Designing a minibinder against a Mycoplasmatota dUTP diphosphatase

The target is a dUTP diphosphatase from Mycoplasmatota, an enzyme that hydrolyzes dUTP. The site is a mostly helical surface formed by stretches near both ends of the chain shown.

Target sequence: MNLKKIFEKQLILDEAIFNRSKKIHNIHSFDEIKRLTIIALIIELGEFMNEIETFKYWKKTRKDNKSKILDELADVLHFATSWAIRKNIDSNIKPVIYSEDPNEQFIEIMKWVNKWFDEDTKENIKYTIELIFGLASMVGFNDEEIEDSYMKKNQINFKRIIENY

The binder has 83 residues and meets the site with two helices.

Starting binder: RRRRSSRRDERRDDLRAMIRQLSDGQDALQLAVFKIVQAGSDSDSSGSSSSSRNVRAALRVFTAFNEISNRIRDYLRALLRAL

Predicted starting complex, target first:
Amino acid sequence: MNLKKIFEKQLILDEAIFNRSKKIHNIHSFDEIKRLTIIALIIELGEFMNEIETFKYWKKTRKDNKSKILDELADVLHFATSWAIRKNIDSNIKPVIYSEDPNEQFIEIMKWVNKWFDEDTKENIKYTIELIFGLASMVGFNDEEIEDSYMKKNQINFKRIIENY
Amino acid sequence: RRRRSSRRDERRDDLRAMIRQLSDGQDALQLAVFKIVQAGSDSDSSGSSSSSRNVRAALRVFTAFNEISNRIRDYLRALLRAL
């Protein structure tokens, strides 16, 4: 998937968020908040998997809720692409499937994102993002669906940041 | 003299061009709003009612245009899938 447009939109949104954070929380660098953004990414990954529902062994039927799954993926992409931009990662991302079982794919994602706290290397971040797109492809999302959902979320988030001036 | 499949390809290209035009307009508007907000912030005018009115007006236009444009994009995407 080519993420060039998503990176461009996220860069503008990140600047708007940072300017507000500077005013209300006296935050002057990404280093001050980067561990918090990893926490936020982990939470959104949990929300994403919670809508996928494949781990819910106690359910007789699972919801066909593609729209909600895409919405949570857009929240994941907000934090993940913010890091990709900071690490100057190339916008051409190839999905990586570690396992054909979505549950095992998610476990691998969580192992790699946890490494960011101590080893926030370009390579670790890129591979984590490749695994996230692998999971998205296994759920059945194409590039256009992912981009459209991200753009709608970006518009909402941008409005919220500017609205609270 | 074009084959039937070639006419379908032209329709797909037209739909894709319309989607690109909508997206470009949405991006241009978002950047314009960001610049209006930046101009207010950079002027160091925390109490300017003129700057606040400009931001609020820009946000109303931003919200209205995106709501309509996103509905049109969804419709054009559906037509594209049907081809």
């Amino acid at each position: 998937m080519n993420l060039k447009k998503i990176f461009e939109k996220q860069l503008i949104l990140d600047e708007a968020i940072f300017n507000r954070s500077k005013k209300i929380h006296n935050i002057h660098s990404f280093d001050e908040i980067k561990r918090l953004t990893i926490i936020a990414l982990i939470i959104e990954l949990g929300e994403f998997m919670n809508e996928i529902e494949t781990f819910k062994y106690w359910k007789k039927t699972r919801k066909d809720n593609k729209s909600k799954i895409l919405d949570e993926l857009a929240d994941v992409l907000h934090f993940a692409t913010s890091w990709a931009i900071r690490k100057n990662i190339d916008s051409n991302i190839k999905p990586v499937i570690y396992s054909e079982d979505p549950n095992e794919q998610f476990i691998e994602i969580m192992k790699w994102v946890n490494k960011w706290f101590d080893e926030d290397t370009k390579e670790n971040i890129k591979y984590t993002i490749e695994l996230i797109f692998g999971l998205a492809s296994m759920v059945g999302f194409n590039d256009e669906e992912i981009e459209d959902s991200y753009m709608k979320k970006n518009q909402i988030n941008f409005k919220r940041i500017i609205e609270n001036y | 003299r074009r084959r039937r499949s070639s006419r379908r390809d032209e329709r797909r290209d037209d739909l894709r061009a319309m989607i690109r035009q909508l997206s470009d307009g949405q991006d241009a508007l978002q950047l314009a709003v960001f610049k209006i907000v930046q101009a207010g912030s950079d002027s160091d005018s925390s109490g300017s009612s003129s700057s606040s009115r400009n931001v609020r007006a820009a946000l109303r236009v931003f919200t209205a245009f995106n709501e309509i444009s996103n509905r049109i994009r969804d419709y054009l995407r559906a037509l594209l899938r049907a081809l």

All structures and effects on binding here are computed predictions, not measurements. Each trial makes one or more swaps in the binder, starting from the best design so far and being compared with it.

Q: What happens with Q38Y and L59Y?

A: Binder Gln38 only grazes target Glu15 and Asn19, while Leu59 rests against target Lys159, Ile162 and Glu163. Computed binding goes down sharply, and both swaps are dropped. The complex cannot be modelled with confidence. Either bulky ring might crowd the interface.

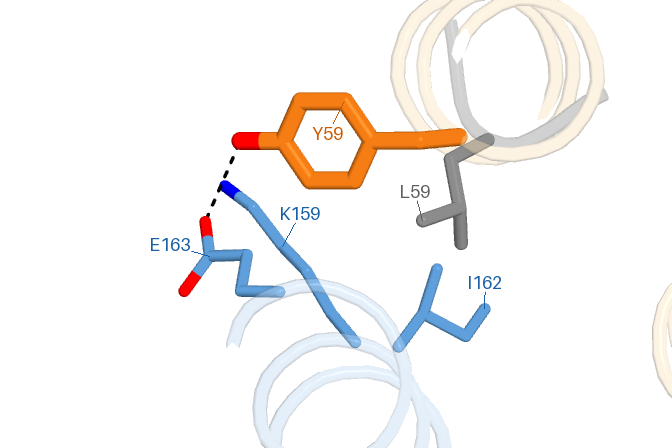
L59Y by target Lys159, Ile162 and Glu163, with the old side chain gray, the new one orange and target residues blue. The close-ups each come from a single predicted structure, whose polar contacts are dashed; the text goes by what most predictions agree on, which may be fewer bonds.

Q: How do F34Y and Q38K fare?

A: Binder Phe34 lies against target Ile12, Glu15, Ala16 and Phe158, and Gln38 is at the fringe. The modelled interaction gets stronger, so both are kept. Tyr34 retains most of the packing and hydrogen-bonds to Glu15, while Lys38 finds no steady partner. The added hydroxyl plausibly helps, though neither swap is tested alone.

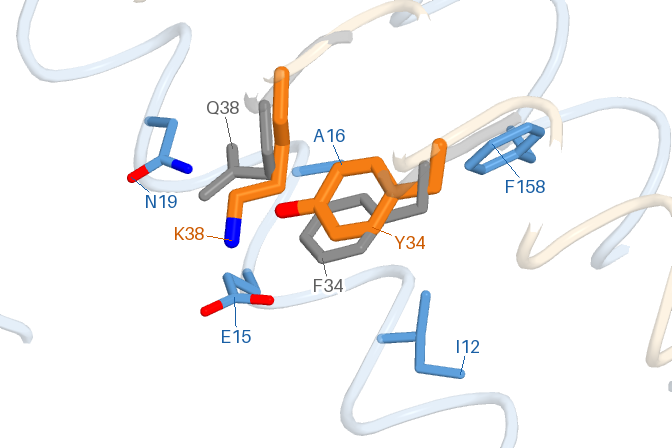
F34Y and Q38K near target Ile12, Glu15, Ala16, Asn19 and Phe158.

Q: What does N66D do?

A: Binder Asn66 sits against target Gln155. Computed binding goes down, and Asn66 stays. The aspartate forms a salt bridge with target Lys159, but binder Val33 loses target Phe158 and binder Phe62 loses Gln155. The new charge pair may not repay that lost packing.

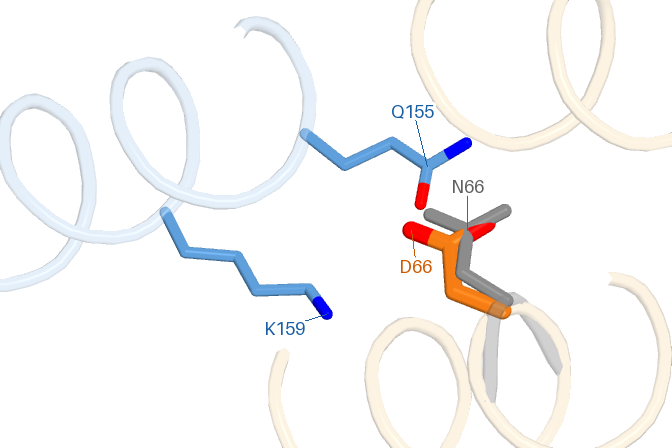
N66D beside target Gln155 and Lys159.

Q: What about D27L?

A: Binder Asp27 forms a salt bridge with target Lys9. Computed binding is essentially unchanged, and the swap is not kept. Leu27 packs against target Glu8 and Lys9, and binder Gln30 gains packing on Lys9 and Ile12, apparently offsetting the lost bridge.

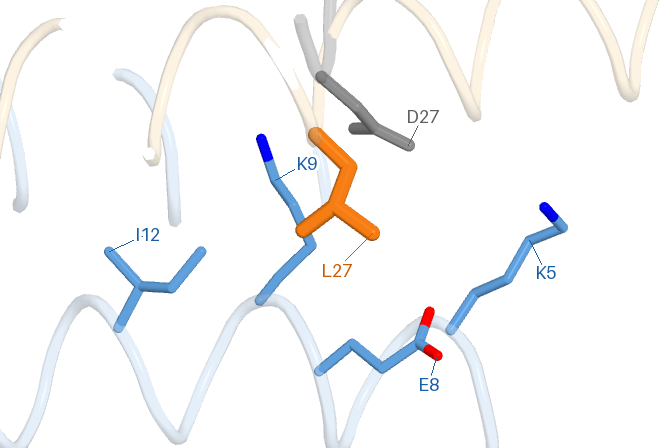
D27L near target Lys5, Glu8, Lys9 and Ile12.

Q: How do D27T and N66S work together?

A: Binder Asp27 still pairs with target Lys9, and Asn66 touches target Gln155. Computed binding goes up, and both carry forward. Thr27 and Ser66 pack against those same partners. Binder Gln26 now reaches Lys9 and Gln155, and binder Arg73 gains a salt bridge to target Asp148. Compact side chains may let neighbors settle closer, but the credit cannot be divided.

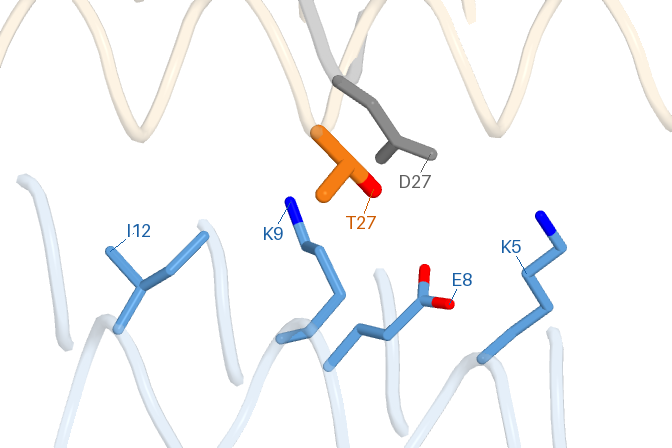
D27T near target Lys5, Glu8, Lys9 and Ile12.

Q: What comes of L31V and K38Y?

A: Binder Leu31 contacts target Ile12, and Lys38 just brushes target Asn19. The modelled interaction gets much weaker, so neither is kept. Val31 still touches Ile12, and Tyr38 engages target Ala16 and Asn19, while binder Ser41 loses its hydrogen bond to target Lys23. These contacts hardly explain so large a drop, though Tyr38 also featured in the earlier sharp fall.

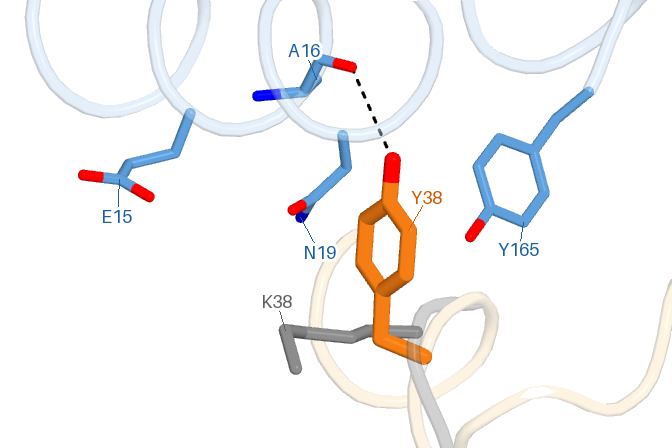
K38Y near target Glu15, Ala16, Asn19 and Tyr165.

Q: What follows from Q26K and L59V?

A: Binder Gln26 hydrogen-bonds to target Lys9 and touches Gln155, while Leu59 covers target Lys159, Ile162 and Glu163. Computed binding drops steeply, and the pair is discarded. No reliable arrangement emerges. Lys26 could repel Lys9, or valine could fit its patch less well than leucine.

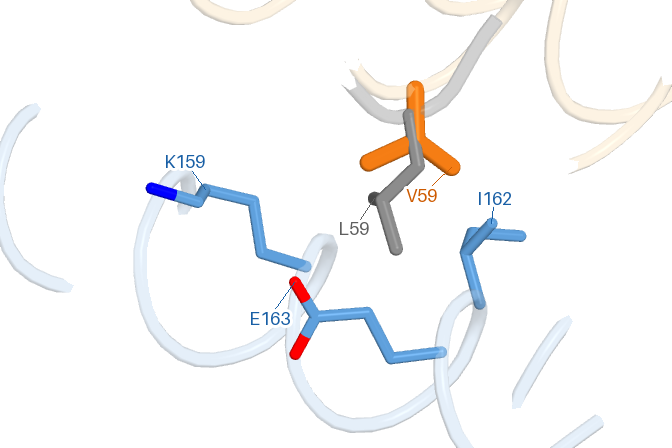
L59V by target Lys159, Ile162 and Glu163.

Q: What is the effect of Q30L, F62M and R77K?

A: Binder Gln30 hydrogen-bonds to target Lys9 and Asn154 and lies against Phe158. Binder Phe62 meets target Gln155 and Phe158, and Arg77 touches target Glu144 and bridges to Asp148. The modelled interaction becomes far weaker, and all three are dropped. The binder's placement is uncertain. Leucine cannot make glutamine's side-chain hydrogen bonds, but any of the swaps could be responsible.

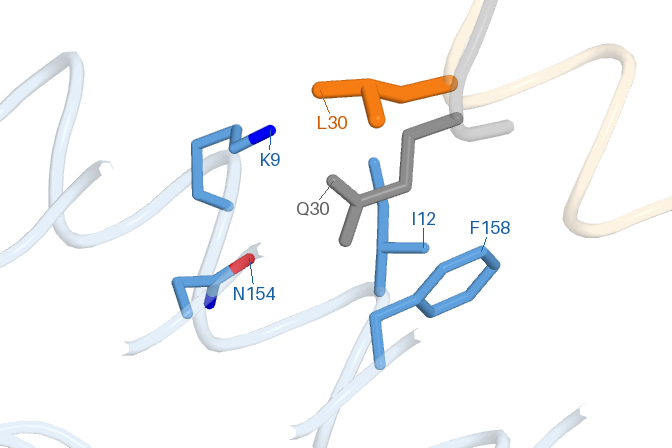
Q30L, overlaid on the earlier pose, with target Lys9, Ile12, Asn154 and Phe158.

Q: What does N54R do?

A: Binder Asn54 has no steady contact with the target. Computed binding goes up, and the swap is kept. Arg54 has no steady partner either, so contacts do not explain the gain. Arginine favors helices more than asparagine does, which might steady the binder's second helix.

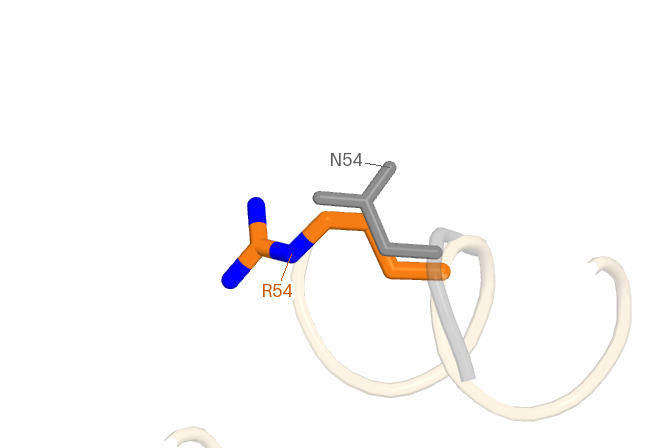
N54R, with no target residue close enough to draw.

Q: How do V37A and S66F fare?

A: Binder Val37 rests on target Ile162 and Tyr165, and Ser66 on target Gln155. The modelled interaction weakens, and the pair is set aside. Both new residues keep those partners, but binder Gln26 loses its packing on Gln155, and binder Gln30 and Tyr34 lose hydrogen bonds to target Lys9 and Asn19. The changes in size may shift the helices.

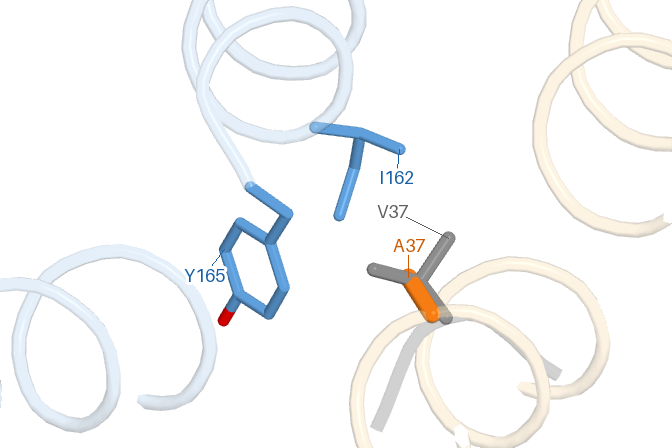
V37A beside target Ile162 and Tyr165.

Q: What happens with R20N, S23I and V37A?

A: Binder Arg20 and Ser23 skim target Lys5, with Ser23 also near Met151, and Val37 contacts target Ile162 and Tyr165. Computed binding rises, and all three carry forward. Asn20 packs on Lys5, Ile23 packs on Lys5 and Met151 and hydrogen-bonds through its backbone to target Lys9, and Ala37 keeps valine's partners. Binder Arg16 gains a salt bridge to target Glu144, though some packing elsewhere is lost. Added nonpolar contact and one less positive charge near Lys5 may both help.

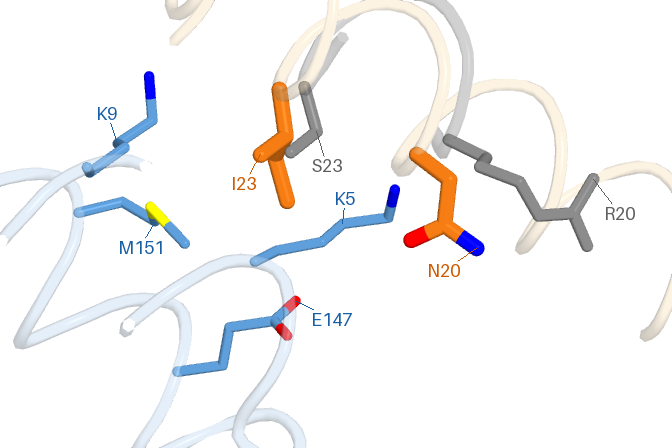
S23I and R20N near target Lys5, Lys9, Glu147 and Met151.

Q: What about Y34V and F62T?

A: Binder Tyr34 spans target Glu15, Ala16, Phe158 and Tyr165, while Phe62 covers target Gln155, Phe158 and Lys159. Computed binding goes down, so both rings stay. Val34 reaches only Glu15 and Phe158, and Thr62 scarcely meets Gln155. The smaller residues probably leave this surface underfilled.

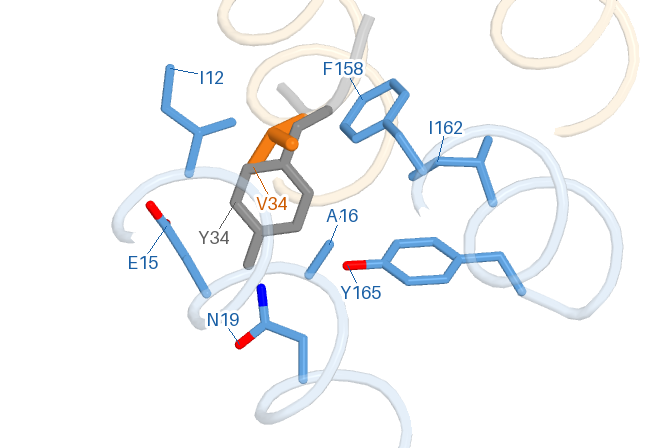
Y34V among target Ile12, Glu15, Ala16, Asn19, Phe158, Ile162 and Tyr165.

Q: What comes of S5P?

A: Binder Ser5 makes no lasting target contact. The modelled interaction stays about the same, and serine remains. Pro5 makes none either. Proline disrupts helices, but this close to the chain's start that may matter little.

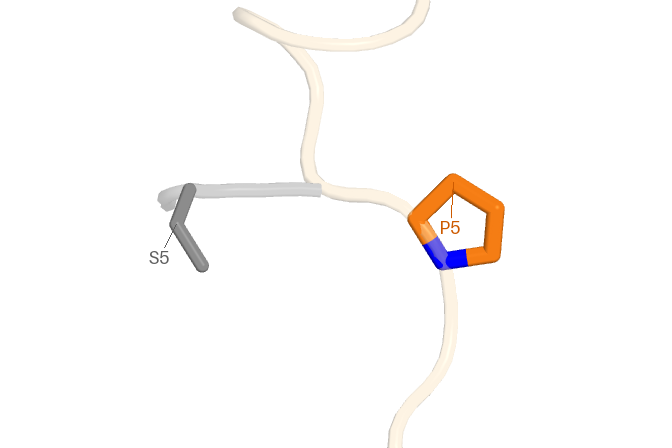
S5P, with the old binder overlaid on the new pose and no target residue close enough to draw.

Q: What does S66F do alone?

A: Binder Ser66 sits against target Gln155. Computed binding falls, and the swap is dropped. Phe66 still touches Gln155, but binder Ile23 loses target Lys9 and Met151, and binder Arg16 loses its bridge to target Glu144. The ring may nudge the binder out of position, which could also account for the drop when it accompanied V37A.

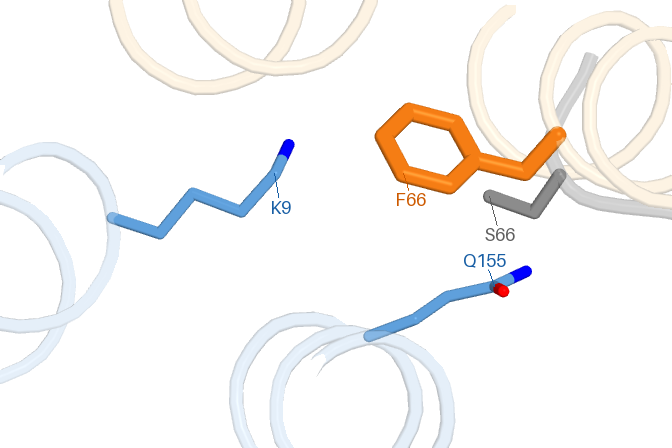
S66F near target Lys9 and Gln155.

Q: How do F62R, T63R and N70Y work together?

A: Binder Phe62 covers target Gln155, Phe158 and Lys159, Thr63 grazes Lys159, and Asn70 touches target Lys152 and hydrogen-bonds to Gln155. The modelled interaction gets much weaker, and none is kept. The model offers no dependable complex. Two arginines near Lys159 could be repelled, and tyrosine may be too large at position 70.

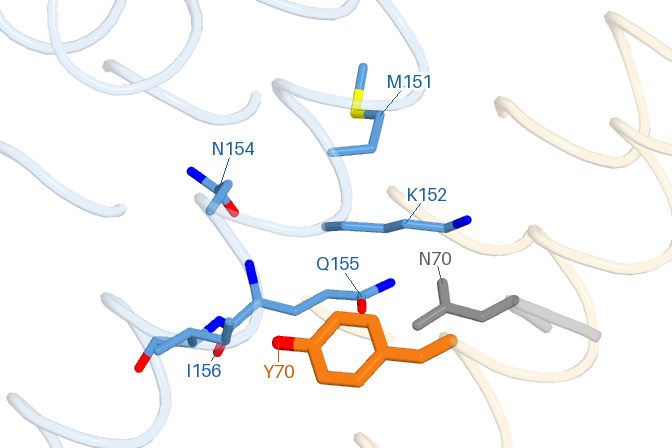
N70Y, overlaid on the earlier pose, with target Met151, Lys152, Asn154, Gln155 and Ile156.

Q: What follows from S66F and I72R?

A: Binder Ser66 contacts target Gln155, while Ile72 has no steady target partner. Computed binding plunges, and both are discarded. The binder cannot be placed with confidence. S66F alone costs less, so Arg72 appears to add harm, perhaps by disturbing the binder's own packing.

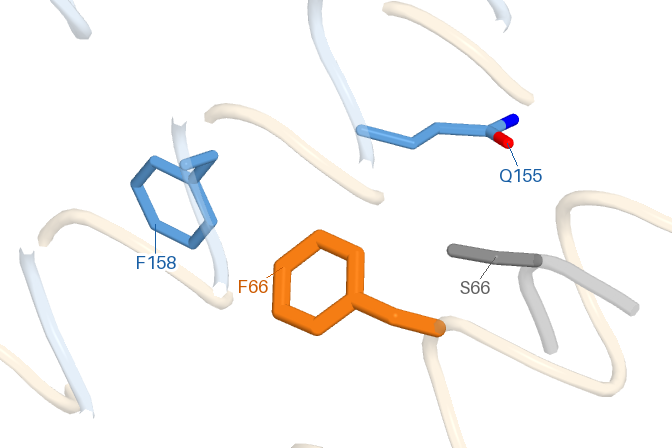
S66F, overlaid on the earlier pose, with target Gln155 and Phe158.

Q: What is the effect of S41K and R77E?

A: Binder Ser41 hydrogen-bonds to target Lys23 and touches Tyr165, and Arg77 bridges to target Asp148. The modelled interaction gets weaker, so neither is kept. Lys41 trades the Lys23 hydrogen bonds for one to Tyr165's backbone and comes close to target Arg20, a like charge. Glu77 loses the bridge and only grazes target Glu144. Both charges seem poorly matched to their surroundings.

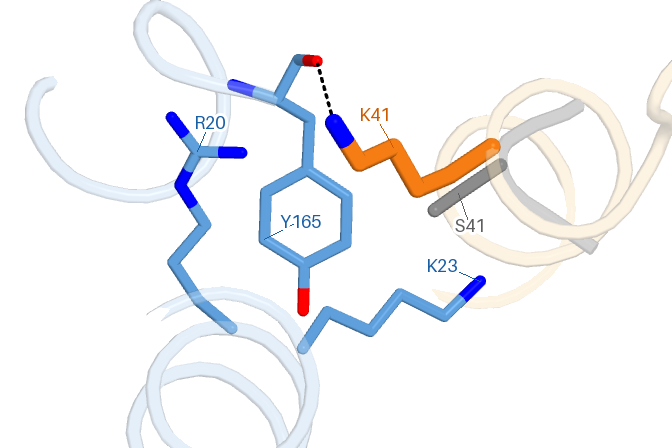
S41K near target Arg20, Lys23 and Tyr165.

The best design overall carries R20N, S23I, D27T, F34Y, V37A, Q38K, N54R and N66S. Its computed binding is far stronger than the starting binder's, and its interface is predicted with confidence.

Final binder: RRRRSSRRDERRDDLRAMINQLIDGQTALQLAVYKIAKAGSDSDSSGSSSSSRRVRAALRVFTAFSEISNRIRDYLRALLRAL

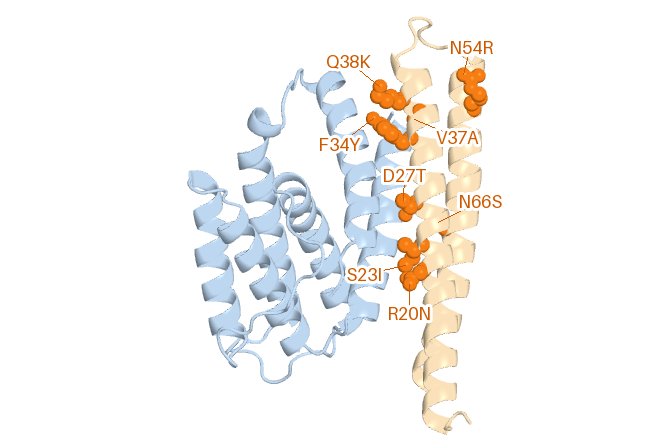
The final complex, with the target pale blue, the binder pale orange and side chains that differ from the start as orange spheres.

Q: What does this target want from a binder?

A: The predictions favor nonpolar cover over target Phe158, Ile162 and Tyr165, supplied by aromatic rings at binder positions 34 and 62, with Val33, Ala37 and Leu59 alongside. Binder Ile23 extends the packing to target Lys5 and Met151.

Around this, they favor neutral polar binder residues: Gln26, Thr27, Gln30 and Asn70 for target Lys9, Asn154 and Gln155, Ser41 for target Lys23, and a compact serine at position 66. Binder Arg16, Arg73 and Arg77 complement target Glu144 and Asp148, while binder Asp24, Asp42 and Asp74 pair with target lysines. Arginine at binder position 54 is favored without steady contact.

The predictions argue against phenylalanine or aspartate at binder position 66. Less firmly, since these swaps come in groups, they disfavor tyrosine at 38, replacing Leu59 or Phe62, and placing like charges across the interface from each other.